Mutating a minibinder against PduM

An exposed strand edge beside a greasy helix poses a mixed chemical problem: a binder has to satisfy backbone hydrogen bonds, cover nonpolar side chains and accommodate the charges around them. The site here was of that kind, on the propanediol utilization protein PduM from Levilactobacillus, and the binder had 81 residues. All structures were computed, and every gain, loss or tie below is likewise an estimate rather than a measurement.

Target sequence: MKLVIEVEPLVAQVLNKLKRREQQTYHCTYDRTAAAPSTQVFLDNATVTVANVSIELIHALYGMNVDNQWVAWVLQGIDYQVDFQFTINELAINFIPRSMLLDWPLLFVTPQSQPIKAVYPRLISRSVLAALPDKTIVVVTPQQRLTDEASTVRAVKQMKLQMRTDEECIWQK

Starting binder: SLENFKDKDDLKELQKLVKSIEEKAKKLNKKGATDVDDYLPLFLAVEKLVTLAKKNGAKASKSLEKNPKRKGKKLLIIDIN

In the starting model, the binder's second strand paired with target Met1 through Val7. Its first helix covered the side chains of that target strand, and its second lay against the target's helices. Each variant was made from, and compared with, the best design so far.

1. I78V, in the binder's second strand, was predicted to be neutral. Valine kept the backbone hydrogen bond to target Leu3 but, being a carbon shorter, lost isoleucine's packing against that residue. The packing appeared dispensable, and the starting design stayed in place.

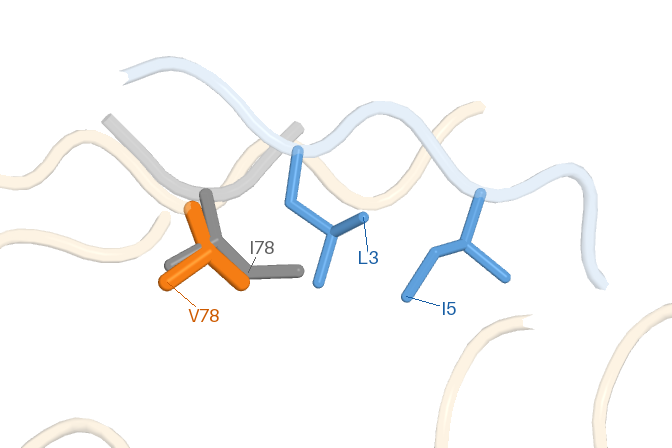
Binder mutation I78V beside target Leu3 and Ile5, with the old side chain gray, the new one orange and target residues blue. Dashes in these pictures mark polar contacts in a single prediction; the discussion ignores those that don't recur across predictions.

2. With K48Y, in the second helix, predicted binding was unchanged. Tyrosine rested against target Gln81 just as lysine had, suggesting that this contact depended on neither a positive charge nor a ring. Lys48 was retained.

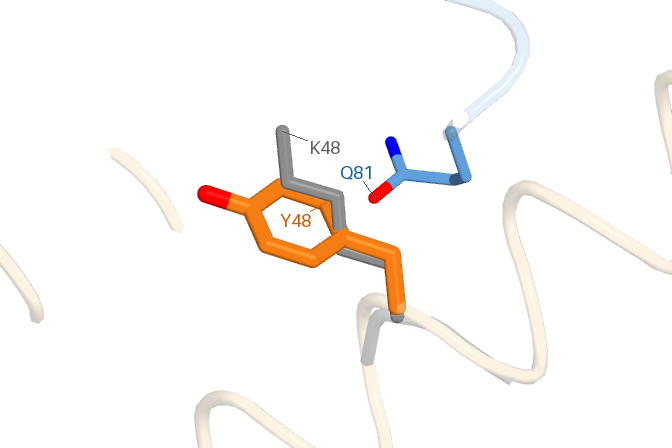
K48Y next to target Gln81.

3. A33K, in the loop before the second helix, ranked level with the start. Alanine had only grazed target Glu8, and lysine, despite its complementary charge, found no lasting partner. Small contact changes elsewhere brought no net benefit, and the mutation was dropped.

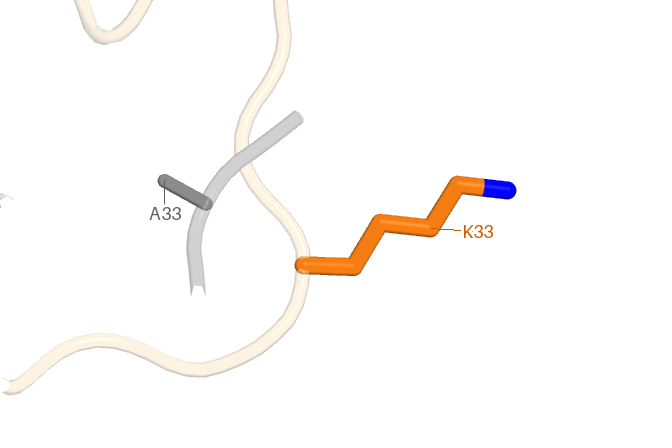
A33K, with no target residue near enough to be drawn.

4. Combining A33V with L44Q was predicted to destabilize the complex severely. The binder could no longer be placed with confidence, so the new contacts are unknown. Leu44, in the second helix, had lain against target Leu18, Arg21 and Tyr80, where a polar amide would be a poor substitute. That makes L44Q the likelier cause, since position 33 had tolerated lysine, although neither mutation was tested alone. Both were discarded.

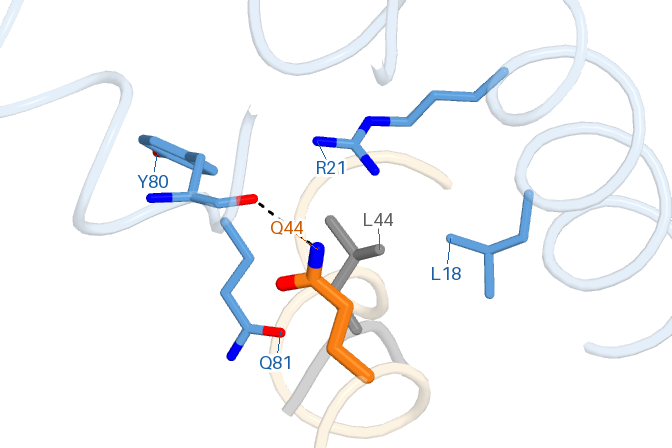
L44Q with target Leu18, Arg21, Tyr80 and Gln81.

5. The variant carrying L42Y and K73Y was expected to be a weaker binder. In the loop before the second strand, tyrosine still touched target Glu6 and Glu8 but could not replace Lys73's salt bridge to Glu8. In the second helix, Tyr42 lost leucine's faint contact with target Val7, and binder Tyr39 also lost contact with that valine. Either the missing charge or disturbed packing could explain the decline, and neither mutation was kept.

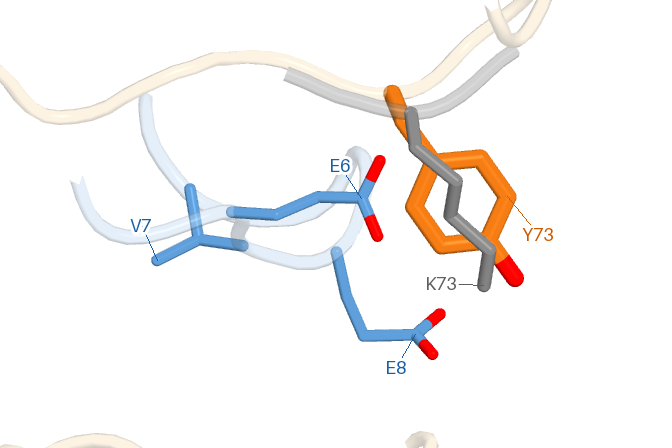
K73Y alongside target Glu6, Val7 and Glu8.

6. Predicted binding was improved by L64V with R70H. The smaller valine, in the first strand, preserved the contact with target Val11. In the following loop, histidine stayed against target Glu6, exchanging arginine's salt bridge for a hydrogen bond. These similar contacts do not explain the gain or assign it to either mutation. The pair became part of the best design so far.

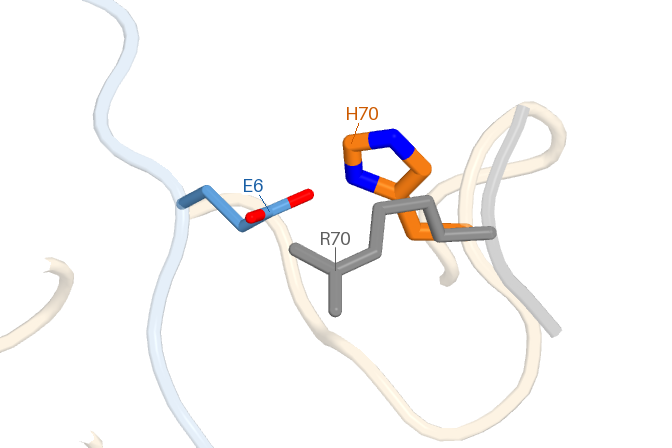
R70H facing target Glu6.

7. K73R and D79I together had a neutral predicted effect. Arginine kept the salt bridge to target Glu8 and added one to Glu6, as its broad guanidinium group allows. Strand position 79 only brushed target Met1 and Lys2, whether acidic or hydrophobic. The added ion pair brought no evident advantage, and the variant was set aside.

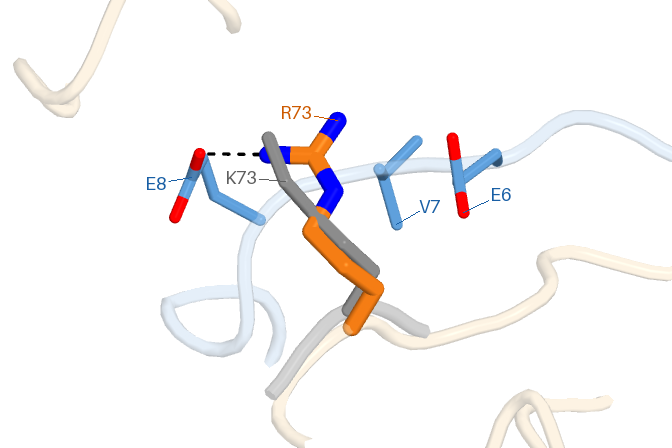
K73R near target Glu6, Val7 and Glu8.

8. K62I plus K74D ranked higher. Ile62, in the first strand, lost lysine's marginal contact with target Leu15. Asp74, in the second, preserved the backbone hydrogen bond to target Val7 and the contact with Pro9. Backbone pairing can survive a charge reversal, but no new contact accounted for the improvement. Both mutations were carried forward.

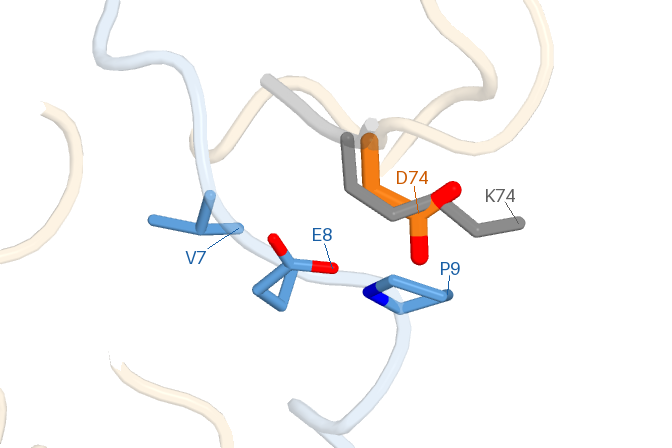
K74D with target Val7, Glu8 and Pro9.

9. H70L with I80F was predicted to be deleterious. Leucine remained against target Glu6 but could not hydrogen-bond to it, which may have left the carboxylate poorly satisfied. Phe80, in the second strand, kept the backbone bond to target Met1 and added side-chain packing there. Elsewhere, binder Ile21 lost contact with target Leu3, and binder Leu44 lost a backbone bond to target Gln81. The pair was rejected.

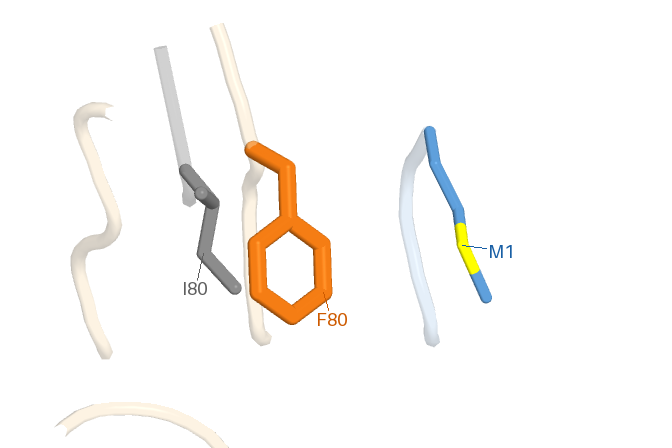
I80F beside target Met1.

10. Predicted binding was reduced when V36A accompanied I80F. In the second helix, alanine still reached target Gln13 and Lys17 but no longer Val14, giving up a hydrophobic contact. Phe80 again leaned on target Met1. As it appeared in both this variant and the previous one, the ring may itself have been unfavorable, though its partners could also explain the losses. Val36 and Ile80 stayed.

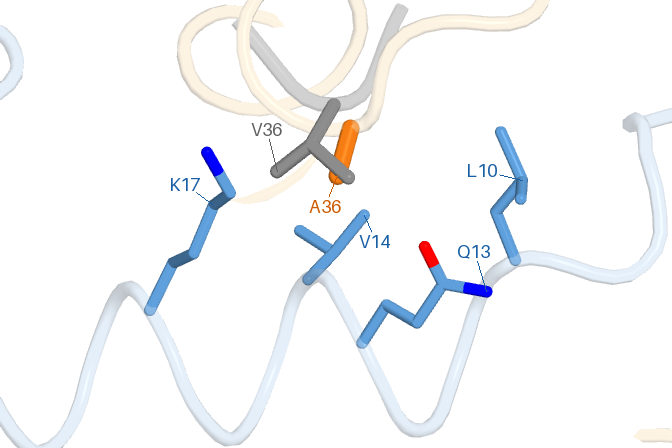
V36A among target Leu10, Gln13, Val14 and Lys17.

11. E22M and I78V left predicted binding about the same. Methionine, in the first helix, only skimmed target Leu3 and Ile5, whereas glutamate had rested against Leu3. Val78 again kept its backbone bond to that leucine without the packing. A few nearby contacts also disappeared, including binder Asn29's hydrogen bond to the backbone of target Glu6, so this region seemed fairly forgiving. Neither mutation was adopted.

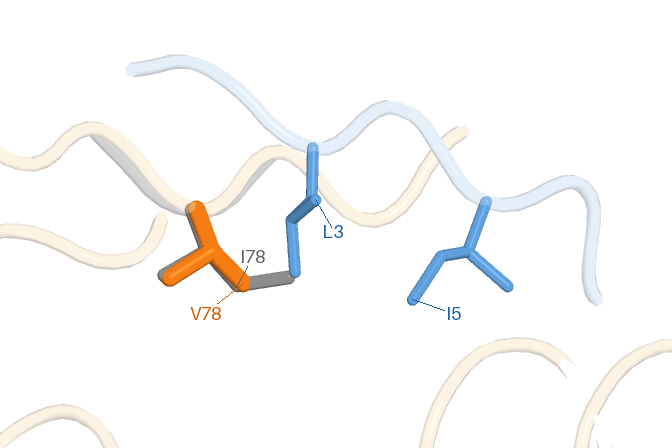
I78V next to target Leu3 and Ile5.

12. L40I, in the second helix, was expected to give a stronger binder. Isoleucine met the same target residues as leucine: Lys17, Leu18 and Leu43. Meanwhile binder Tyr39 gained contact with target Val14, and binder Leu14 with target Met1. Moving the branch nearer the backbone, without changing volume, may have let the helix seat better. This mutation joined the best design so far.

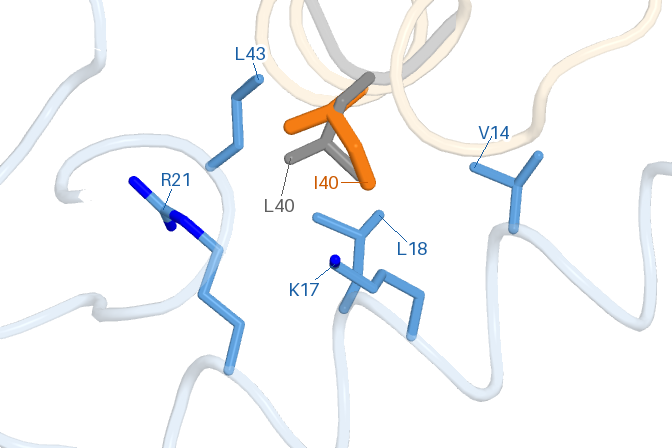
L40I surrounded by target Val14, Lys17, Leu18, Arg21 and Leu43.

13. E23A with H70R was predicted to be neutral. Position 23, in the first helix, had no persistent target contact in either form, while arginine restored the salt bridge to target Glu6. Either polar partner thus seemed acceptable to that glutamate, hinting that histidine was not the main source of the gain in variant 6. Glu23 and His70 remained.

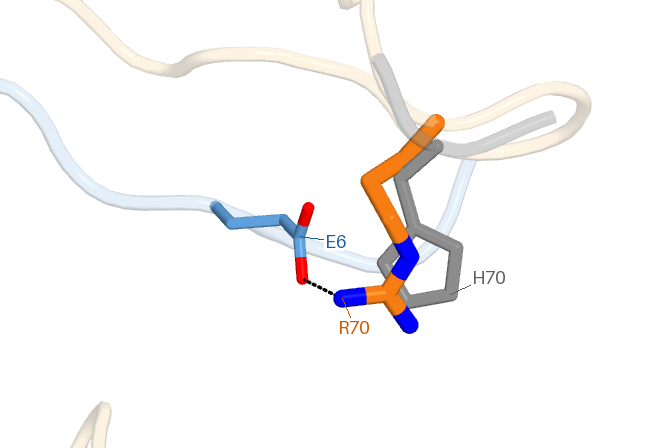
H70R opposite target Glu6.

14. The combination of N29R and I40F ranked far lower. Arg29, in the first helix, lost asparagine's hydrogen bond to the backbone of target Glu6 and found no replacement. Phe40 extended isoleucine's contacts to target Val14 and Arg21, but binder Val36 parted from target Lys17, and binder Asp37 lost its hydrogen bond to target Gln40. The ring may have crowded its neighbors off the target. Variant 11 had lost the Asn29 bond harmlessly, which points toward Phe40 without isolating it. Both mutations were dropped.

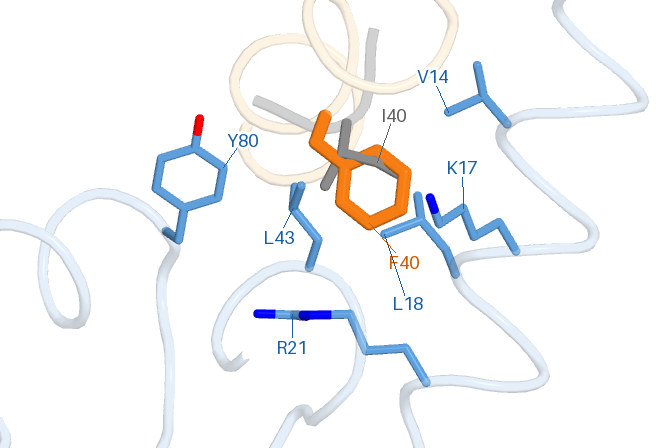
I40F amid target Val14, Lys17, Leu18, Arg21, Leu43 and Tyr80.

15. Predicted binding was unchanged with E22Y and A45L. Tyrosine took over glutamate's contact with target Leu3, and Leu45, in the second helix, stayed at the fringe of target Gln81. Binder Leu49 newly reached target Leu3, but extra bulk at these apparently peripheral sites earned nothing, and it was not kept.

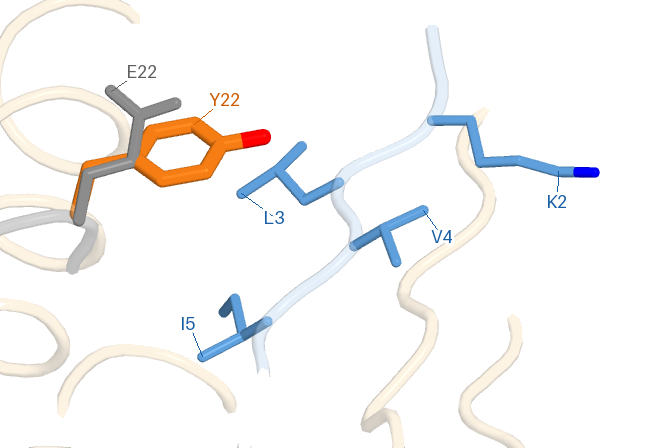
E22Y beside target Lys2, Leu3, Val4 and Ile5.

16. F43Q with L44A, both in the second helix, was predicted to be strongly deleterious. Phe43 had covered target Val11, Val14, Leu15 and Leu18; glutamine lost Val11 and put a polar group against the rest. Ala44 touched only target Gln81, giving up leucine's backbone bond to it and the contacts with Leu18, Arg21 and Tyr80. Together they probably stripped the hydrophobic center of the interface, though their shares cannot be separated. The variant was discarded.

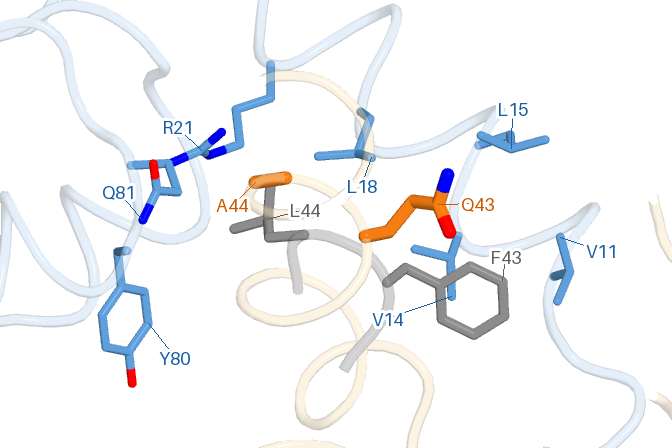
F43Q and L44A with target Val11, Val14, Leu15, Leu18, Arg21, Tyr80 and Gln81.

17. E22Y paired with K27E ranked about the same as the best design so far. Tyr22 again lay against target Leu3, while position 27, also in the first helix, made no stable target contact with either charge. That would explain the indifference to reversing it. Neither mutation was retained.

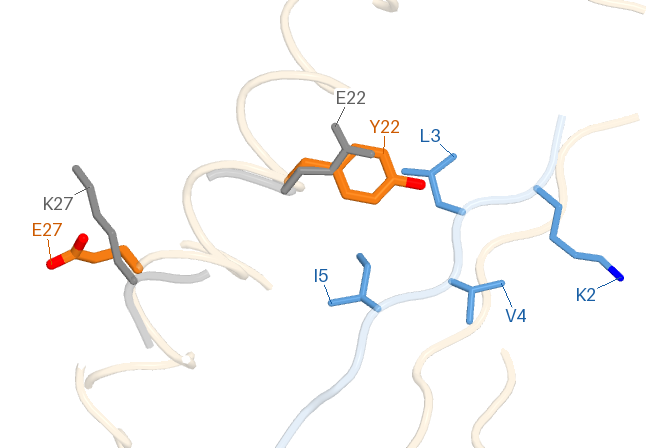
E22Y with target Lys2, Leu3, Val4 and Ile5.

The best design overall was variant 12, carrying L40I, K62I, L64V, R70H and K74D. It ranked far higher than the start and had a confidently predicted interface.

Final binder: SLENFKDKDDLKELQKLVKSIEEKAKKLNKKGATDVDDYIPLFLAVEKLVTLAKKNGAKASISVEKNPKHKGKDLLIIDIN

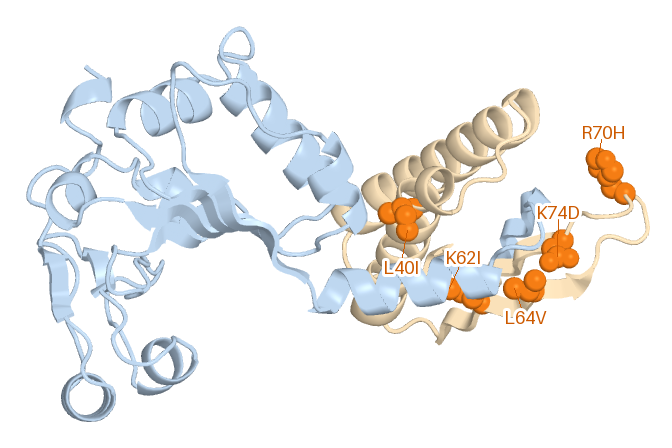
The final complex, with the target pale blue, the binder pale orange and side chains that differ from the start as orange spheres.

For this target, the predictions favor a binder strand paired with the backbone of target Met1, Leu3, Ile5 and Val7, plus a hydrophobic helix face over target Val11, Val14, Leu15, Leu18 and Tyr80. On the binder, that face called for Phe43 and Leu44, supported by Val36, and a branched aliphatic residue at position 40, where Ile was the only single mutation predicted to help. Target Glu6 appeared to suit a hydrogen-bond donor, His or Arg, at binder position 70, and target Glu8 a positive Lys or Arg at position 73.

The predictions argue against polar or smaller residues on the hydrophobic face, phenylalanine at binder position 40 or 80, and removing the partners of those glutamates, although each warning rests on paired mutations. Binder positions 22, 23, 27, 45, 48 and 79 tolerated changes in charge or bulk without any predicted gain.